Mutating an antibody Fv against barstar

A phenylalanine on a helix of barstar, the barnase inhibitor from Flavobacterium croceum, meets a cluster of antibody rings at this site, which also takes in neighbouring strands and both ends of the target chain. Every structure here, and every gain, loss or lack of change, is estimated by computation rather than measured.

Target: MNKDTIKQALLLNGAKCNTKQELFSYFASKLDFPDYFGNNWDAFEEIINDISYKNVVIFYNLEQCLPNDTENKTILFDILNQYNQDNKIVFYYLNSAF

Starting Fv: VH: QVQLQQSGAELVKPGASVKLSCKASGYTFTFYHIYWVKQRPGQGLEWIGEIFAWNGFGNFNEKFKSKATLTVDKSSSTAYMQLSSLTSEDSAVYYCTRMGSENYWGQGTLVTVSA VL: DIQMTQSPASLSVSVGETVTITCRASENIDNKLAWYQQKQGKSPQLLVYAASNLADGVPSRFSGSGSGTQYSLKINSLQSEDFGSYYCQHYSFFSVTFGGGTKLEIK

Modelled complex:
Amino acid sequence: MNKDTIKQALLLNGAKCNTKQELFSYFASKLDFPDYFGNNWDAFEEIINDISYKNVVIFYNLEQCLPNDTENKTILFDILNQYNQDNKIVFYYLNSAF
Amino acid sequence: QVQLQQSGAELVKPGASVKLSCKASGYTFTFYHIYWVKQRPGQGLEWIGEIFAWNGFGNFNEKFKSKATLTVDKSSSTAYMQLSSLTSEDSAVYYCTRMGSENYWGQGTLVTVSA
Amino acid sequence: DIQMTQSPASLSVSVGETVTITCRASENIDNKLAWYQQKQGKSPQLLVYAASNLADGVPSRFSGSGSGTQYSLKINSLQSEDFGSYYCQHYSFFSVTFGGGTKLEIK
Repeated sequence: MNKDTIKQALLLNGAKCNTKQELFSYFASKLDFPDYFGNNWDAFEEIINDISYKNVVIFYNLEQCLPNDTENKTILFDILNQYNQDNKIVFYYLNSAF
Repeated sequence: QVQLQQSGAELVKPGASVKLSCKASGYTFTFYHIYWVKQRPGQGLEWIGEIFAWNGFGNFNEKFKSKATLTVDKSSSTAYMQLSSLTSEDSAVYYCTRMGSENYWGQGTLVTVSA
Repeated sequence: DIQMTQSPASLSVSVGETVTITCRASENIDNKLAWYQQKQGKSPQLLVYAASNLADGVPSRFSGSGSGTQYSLKINSLQSEDFGSYYCQHYSFFSVTFGGGTKLEIK
């Protein structure tokens, strides 16, 4: 990935997602979720799958995202990884948590 | 406790391939990248590439794109690096590492390429 | 790609002295820089991350500083166990670059 692609990318900072509630609020704001978002995983998955986004999404600081919450982190990655497989938009996952 | 256990030393002939392993324990393997680093005798550290254990996506140092292939086996929590078309320049210690503010390194695997 | 120029390449010093090792990046790296120590025959160990944060368990005689393109590792009151090699490392979203290293030897 080159610098021009990174300049246009949507950046998602995992450090803003310490809890499930913070993650839902953060994604809703950054990805413009509709006002009817119910703040649960089923709603999250439905909305993520409906998003048409033309730029690369870089999700970084993953170790700070949902720390010590293996259950919710697994659900998150399942949803985002399925989205990557079904769509042209690529979620890049980075452990650049320095 | 987090541990990265690497496979044993390899003595191989030029032109061959070798597959090195890095078994992770003590953490959720699929949540992190595994990085691979080369160090020739008496020389510095060189980044080879990285692989995200969740989906197998990797990024490589351009120098190593045709030399190294990175894979993971999620069921065994093991990362692999295959080095192809070996030459004497590939004789080195190879490390796997989980980088971050919590930083863990394997013990290294010595690869010796000798005719 | 970002290039990291580490200096000096080697340094002979006595126990008790203060040492400064520098890294210069070819462009602004926004504090995305780490320092590692490697003792002979051992794996590298993280000393500093994000330019100035000490990793857990690292003695307070170590400190990192700098911003933009210039970064330093300082070792106050050098101890015998501090001899070895030191590397700076820049990390970006998709690449990692190590400096050339500094071998710290007993005088």

Binder residues carry H: for the heavy chain or L: for the light chain, and target residues have no prefix. Numbering is sequential along each chain. At the start, H:Phe31, H:Phe52 and H:Trp54 surround that phenylalanine, Phe77, while L:Phe93 and L:Phe94 cover the strand residues Ile58 and Leu94. Each design is built from and compared with the reference, the best design so far.

Q: What do H:F52Q and L:F93S do to the starting Fv?

A: The modelled interaction gets much weaker. H:Phe52 lies against Leu62, Phe77 and Tyr93, and L:Phe93 against Ile6, Leu11, Ile58, Tyr60 and Leu94. Polar replacements probably suit these greasy patches poorly, but the mutant cannot be placed reliably, so its contacts are unknown.

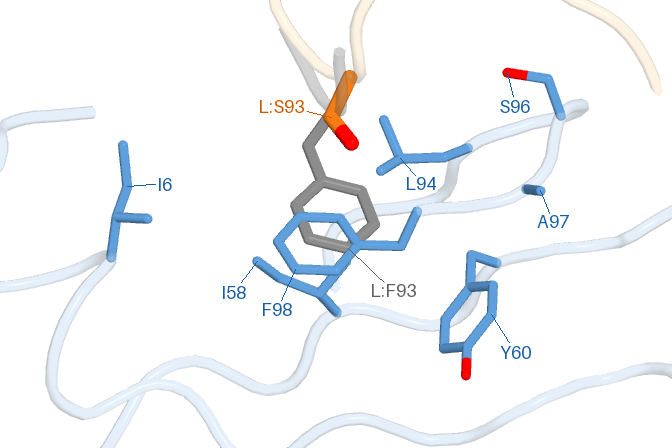
L:F93S is shown near Ile6, Ile58 and Leu94, with the old side chain gray, the new one orange and target residues blue. Each close-up shows one of several predicted models, with close polar atoms joined by dashes; the text counts only contacts that most of the models share.

Q: How does H:F52V fare with L:A34S?

A: This design is expected to be a far weaker binder. Its position on the target is uncertain. L:Ala34 has no lasting contact to lose, so suspicion falls on valine being too short to replace the ring against Leu62, Phe77 and Tyr93.

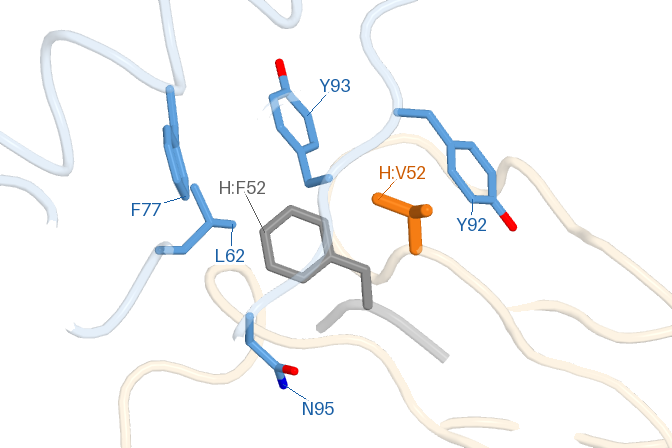
H:F52V appears beside Leu62, Phe77 and Tyr93.

Q: What follows from H:N59F and L:Y91Q?

A: The pair is predicted to boost binding and enters the reference. H:Phe59 reaches Met1, where asparagine has no steady partner. L:Gln91 gives up the tyrosine's packing against Phe98 and only grazes the target, and H:Phe31 loses Thr74. The new nonpolar contact may outweigh these losses.

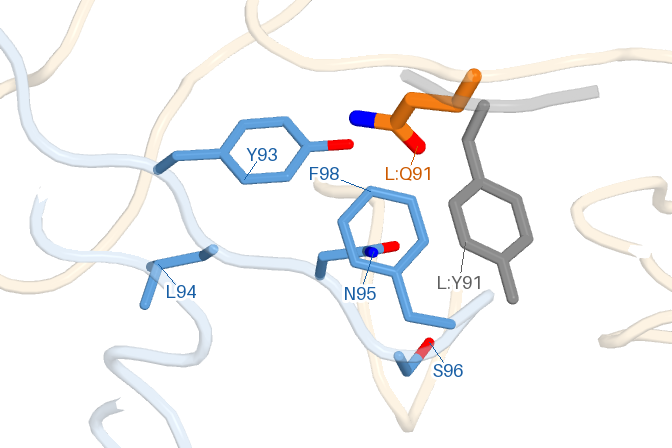
L:Y91Q is drawn with Leu94, Asn95 and Phe98.

Q: What happens with H:W54E and L:F93L?

A: The modelled interaction gets weaker. H:Trp54 spans Thr74, Phe77, Asp78 and Asn81 on the helix; glutamate keeps Phe77 and Asn81 but brings its negative charge near Asp78, which probably repels it. L:Leu93 keeps Ile6 and Ile58 while exchanging Leu11 and Tyr60 for Leu94 and Phe98, and may share the blame.

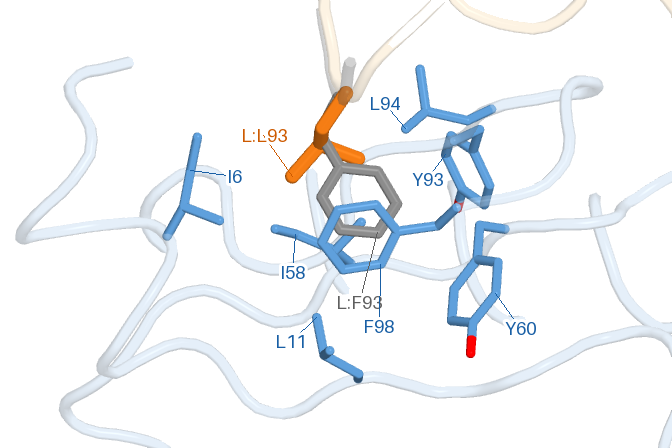
L:F93L is shown among Ile6, Leu11, Ile58, Tyr60 and Leu94.

Q: What is the effect of H:H33N with H:W54F?

A: The result is expected to be a stronger binder and becomes the reference. Where H:His33 rests against Tyr93, H:Asn33 instead hydrogen-bonds through its backbone to Asn95. H:Phe54 lets go of Thr74 but holds Phe77, Asp78 and Asn81. The smaller side chains may settle more easily, though their contributions cannot be separated.

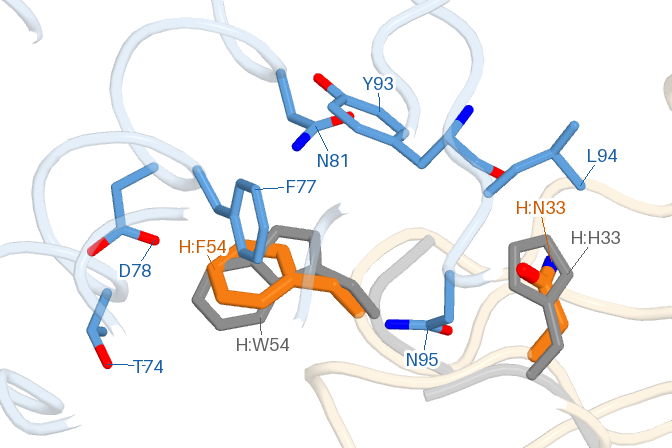
H:W54F and H:H33N appear with Phe77, Asp78, Asn81, Tyr93 and Asn95.

Q: How about H:M99Q and L:F94L?

A: Predicted binding is about the same, so the reference stays. Either residue at H:99 only brushes Asn95. L:Leu94 keeps Met1 and finds Ile6, but loses Ile58, Tyr92, Tyr93 and Leu94. A new hydrogen bond from H:Asn33 to the Tyr93 backbone may offset that loss.

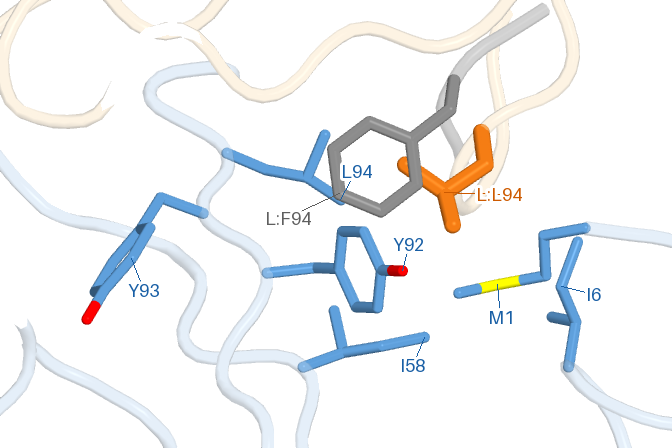
L:F94L is drawn near Met1, Ile6, Ile58 and Tyr92.

Q: What comes of H:Y35W and H:F54Y?

A: The modelled interaction hardly changes, and neither mutation is kept. H:Tyr54 retains the ring's packing and adds hydrogen bonds to Asp78, while H:Trp35 loses a faint touch on Leu94 and Ser96. Elsewhere, H:Arg98 forms a salt bridge with Glu63 and H:Asn33 bonds to the Tyr93 backbone. The contacts do not explain why no gain follows.

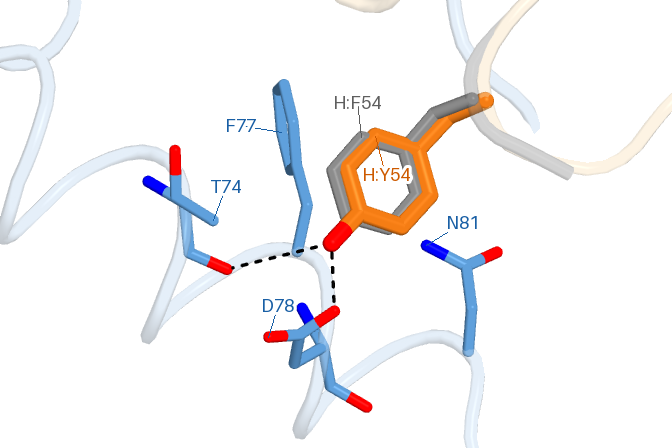
H:F54Y is shown beside Phe77, Asp78 and Asn81.

Q: What do H:F31L and H:F52Y do together?

A: They are predicted to diminish binding sharply. H:Leu31 keeps Lys73 and Phe77 but loses Thr70, Thr74 and a backbone bond to Asn95. H:Tyr52 holds Tyr93 without Leu62 or Phe77, and H:Phe54 leaves Phe77 and Asp78. New hydrogen bonds elsewhere, including H:Tyr32 to Lys73, apparently cannot make up for the loosened aromatic cluster.

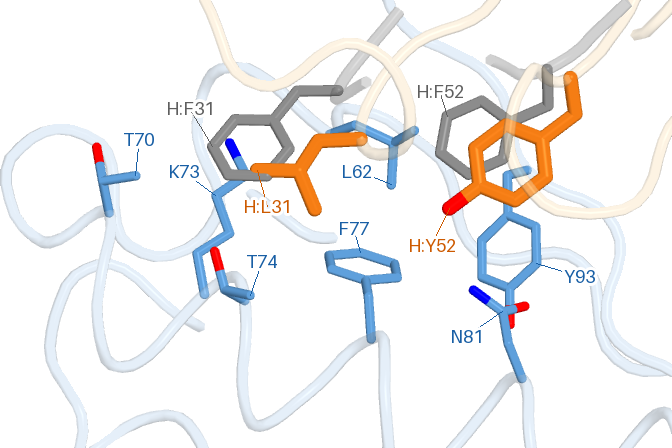
H:F31L and H:F52Y appear with Leu62, Lys73, Phe77 and Tyr93.

Q: How does the reference respond to H:G58A and L:S92Y?

A: The modelled interaction gets much stronger, and both mutations are carried forward. L:Ser92 merely skims Phe98, whereas tyrosine packs against Ile6. H:Tyr32 gains Leu62, and H:Asn33 adds bonds to Asn95 and the Tyr93 backbone, though L:Phe93 loses Tyr60. Neither residue at H:58 makes steady contact, but alanine could help by stiffening its loop.

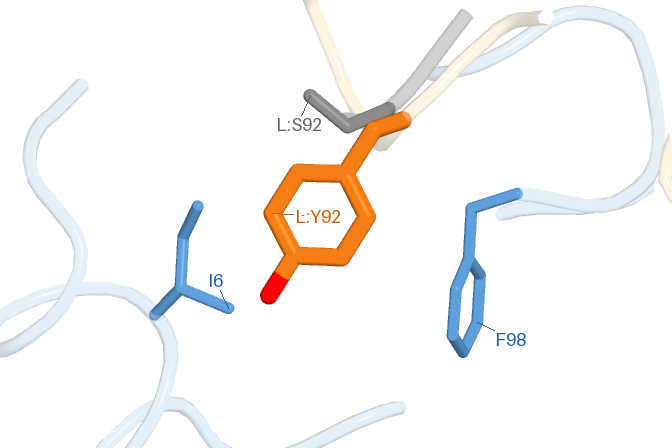
L:S92Y is drawn with Ile6 and Phe98.

Q: What about H:T28L with H:S101R?

A: A much weaker binder is expected. H:Leu28 turns a glancing contact with Thr70 into packing. H:Arg101 keeps the backbone bond to Glu63 but loses the serine's side-chain bond and forms no salt bridge. A short hydroxyl seems to suit this spot better than a long, positive side chain.

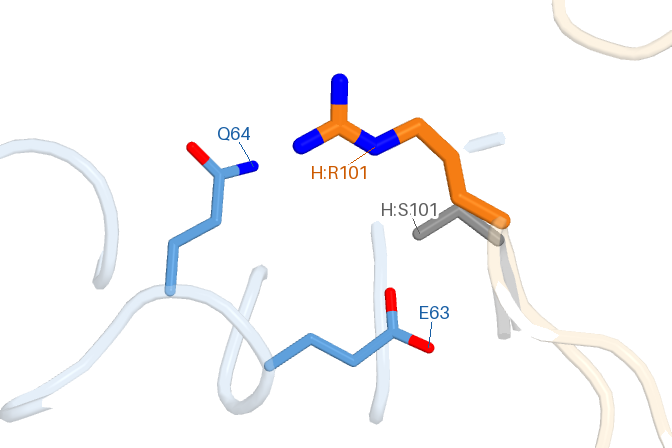
H:S101R is shown next to Glu63 and Gln64.

Q: What if H:N33H and H:F54W restore the starting residues?

A: The reversal is predicted to diminish binding. H:His33 leans on Tyr93 without asparagine's hydrogen bonds to Tyr93 and Asn95. H:Tyr32 also loses Leu62, and H:Glu102 its backbone bond to Glu63. These losses seem to outweigh H:Trp54 regaining Thr74 and a salt bridge between L:Glu27 and Lys3.

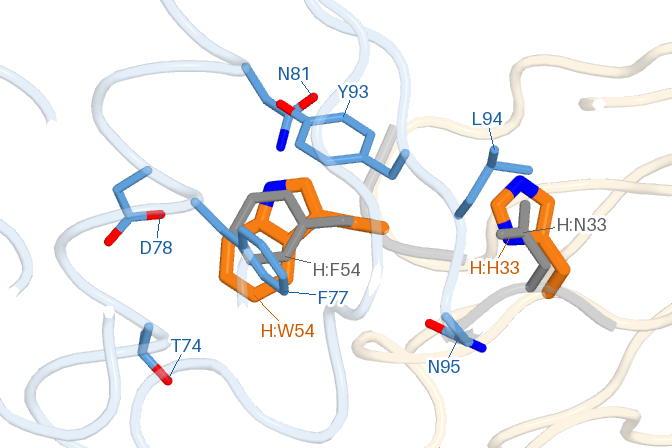
H:F54W and H:N33H appear near Thr74, Phe77, Tyr93 and Asn95.

Q: What results from H:F59G and H:S101G?

A: The modelled interaction gets far weaker. Glycine removes the packing of H:59 against Met1 and Tyr92 and the side-chain bond from H:101 to Glu63. The binder shifts, dropping contacts with Leu62, Asn81 and Asn95. Both missing side chains and floppier loops could contribute.

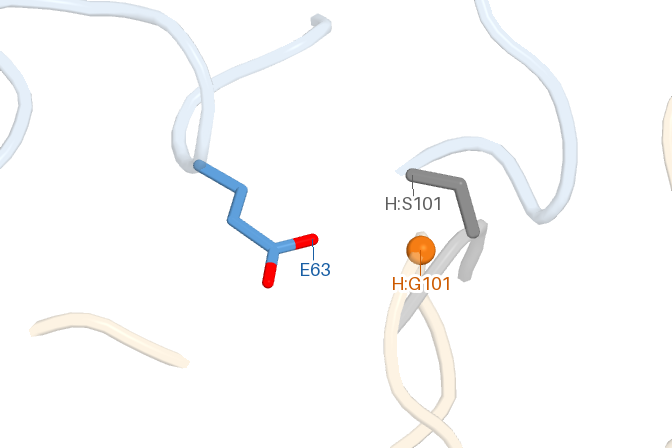
H:S101G is drawn beside Glu63.

Q: How do H:N33K and L:F94V fare?

A: They are predicted to diminish binding greatly. H:Lys33 still bonds to the Tyr93 backbone but lacks the side-chain bond to Asn95. L:Val94 scarcely reaches Leu94, vacating the ring's patch on Met1, Ile58, Tyr92 and Tyr93, while H:Phe57 loses Tyr92 and H:Phe59 loses Met1. New light-chain contacts with Met1 and Lys3 appear insufficient to compensate.

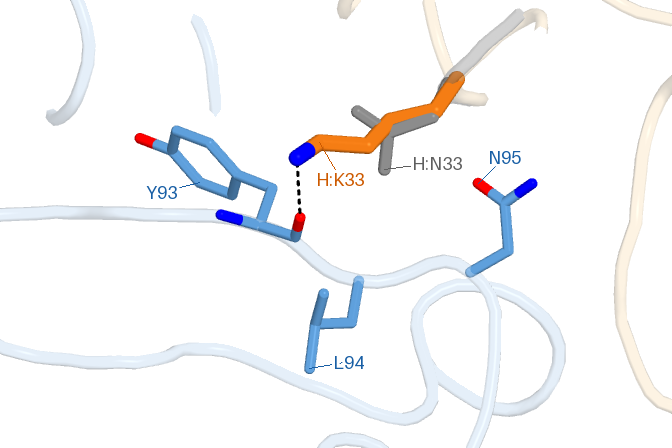
H:N33K is shown with Tyr93, Leu94 and Asn95.

Q: What is the effect of H:F54L and L:K32R?

A: Expected binding is essentially level, and the reference stands. H:Leu54 keeps Phe77 and Asn81 but not Asp78, and H:Asn55 stops packing against Asn81. L:Arg32 lies against Phe98 as lysine does and adds a bond to its backbone. Small gains and losses may cancel.

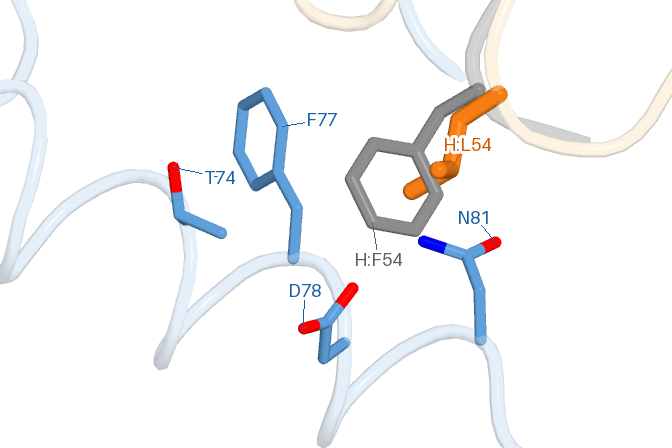
H:F54L appears beside Phe77, Asp78 and Asn81.

Q: What happens with H:F59L and L:Y92I?

A: This is expected to be a much weaker binder. H:Leu59 retains the target's Tyr92 but misses Met1, and L:Ile92 meets Phe98 instead of Ile6. The binder moves, gaining contacts with Lys3, Tyr60 and Val90 while losing others with Leu62, Thr74 and Asn95. The rings may supply the reach needed to hold the target's N-terminal stretch.

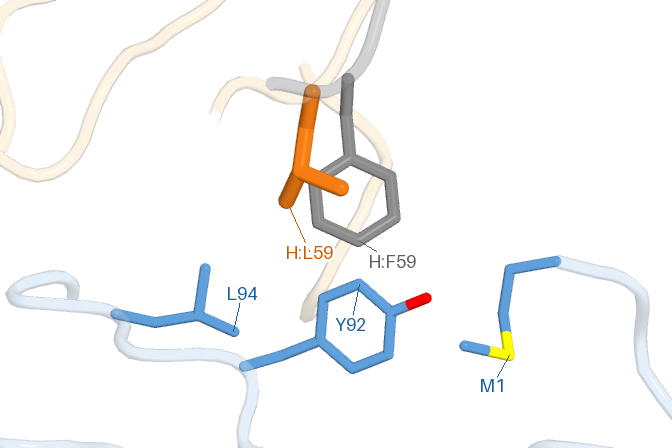
H:F59L is drawn with Met1, Tyr92 and Leu94.

The best design overall combines H:H33N, H:W54F, H:G58A, H:N59F, L:Y91Q and L:S92Y. It is expected to be a far stronger binder than the start, and its interface is modelled with confidence.

Final Fv: VH: QVQLQQSGAELVKPGASVKLSCKASGYTFTFYNIYWVKQRPGQGLEWIGEIFAFNGFAFFNEKFKSKATLTVDKSSSTAYMQLSSLTSEDSAVYYCTRMGSENYWGQGTLVTVSA VL: DIQMTQSPASLSVSVGETVTITCRASENIDNKLAWYQQKQGKSPQLLVYAASNLADGVPSRFSGSGSGTQYSLKINSLQSEDFGSYYCQHQYFFSVTFGGGTKLEIK

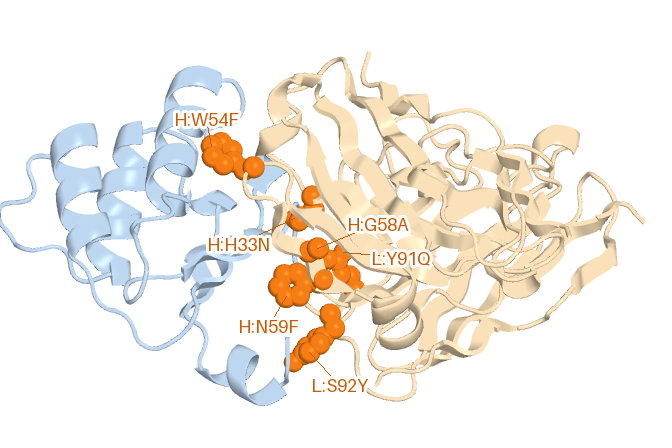
The whole final complex shows the target in pale blue and the binder in pale orange, with side chains that differ from the start as orange spheres.

Because the mutations come in pairs, preferences at single positions are inferences. The predictions favor aromatic cover on two patches. H:Phe31 and H:Phe52 enclose Phe77, helped by an uncharged residue at H:54, where phenylalanine, tyrosine and leucine all appear acceptable. H:Phe59, L:Tyr92, L:Phe93 and L:Phe94 cover the surface formed by Met1, Ile6, Ile58, Tyr92 and Leu94. Alongside these, the predictions favor compact polar side chains: H:Asn33 for Asn95 and the Tyr93 backbone, and H:Ser101 for Glu63.

They disfavor designs that replace H:Phe52, put negative charge beside Asp78, place long basic residues at H:33 or H:101, or remove the rings on the second patch, although leucine at L:94 seems tolerated. Extra hydrogen bonds and salt bridges do not reliably boost predicted binding, especially when nonpolar packing is lost along the way.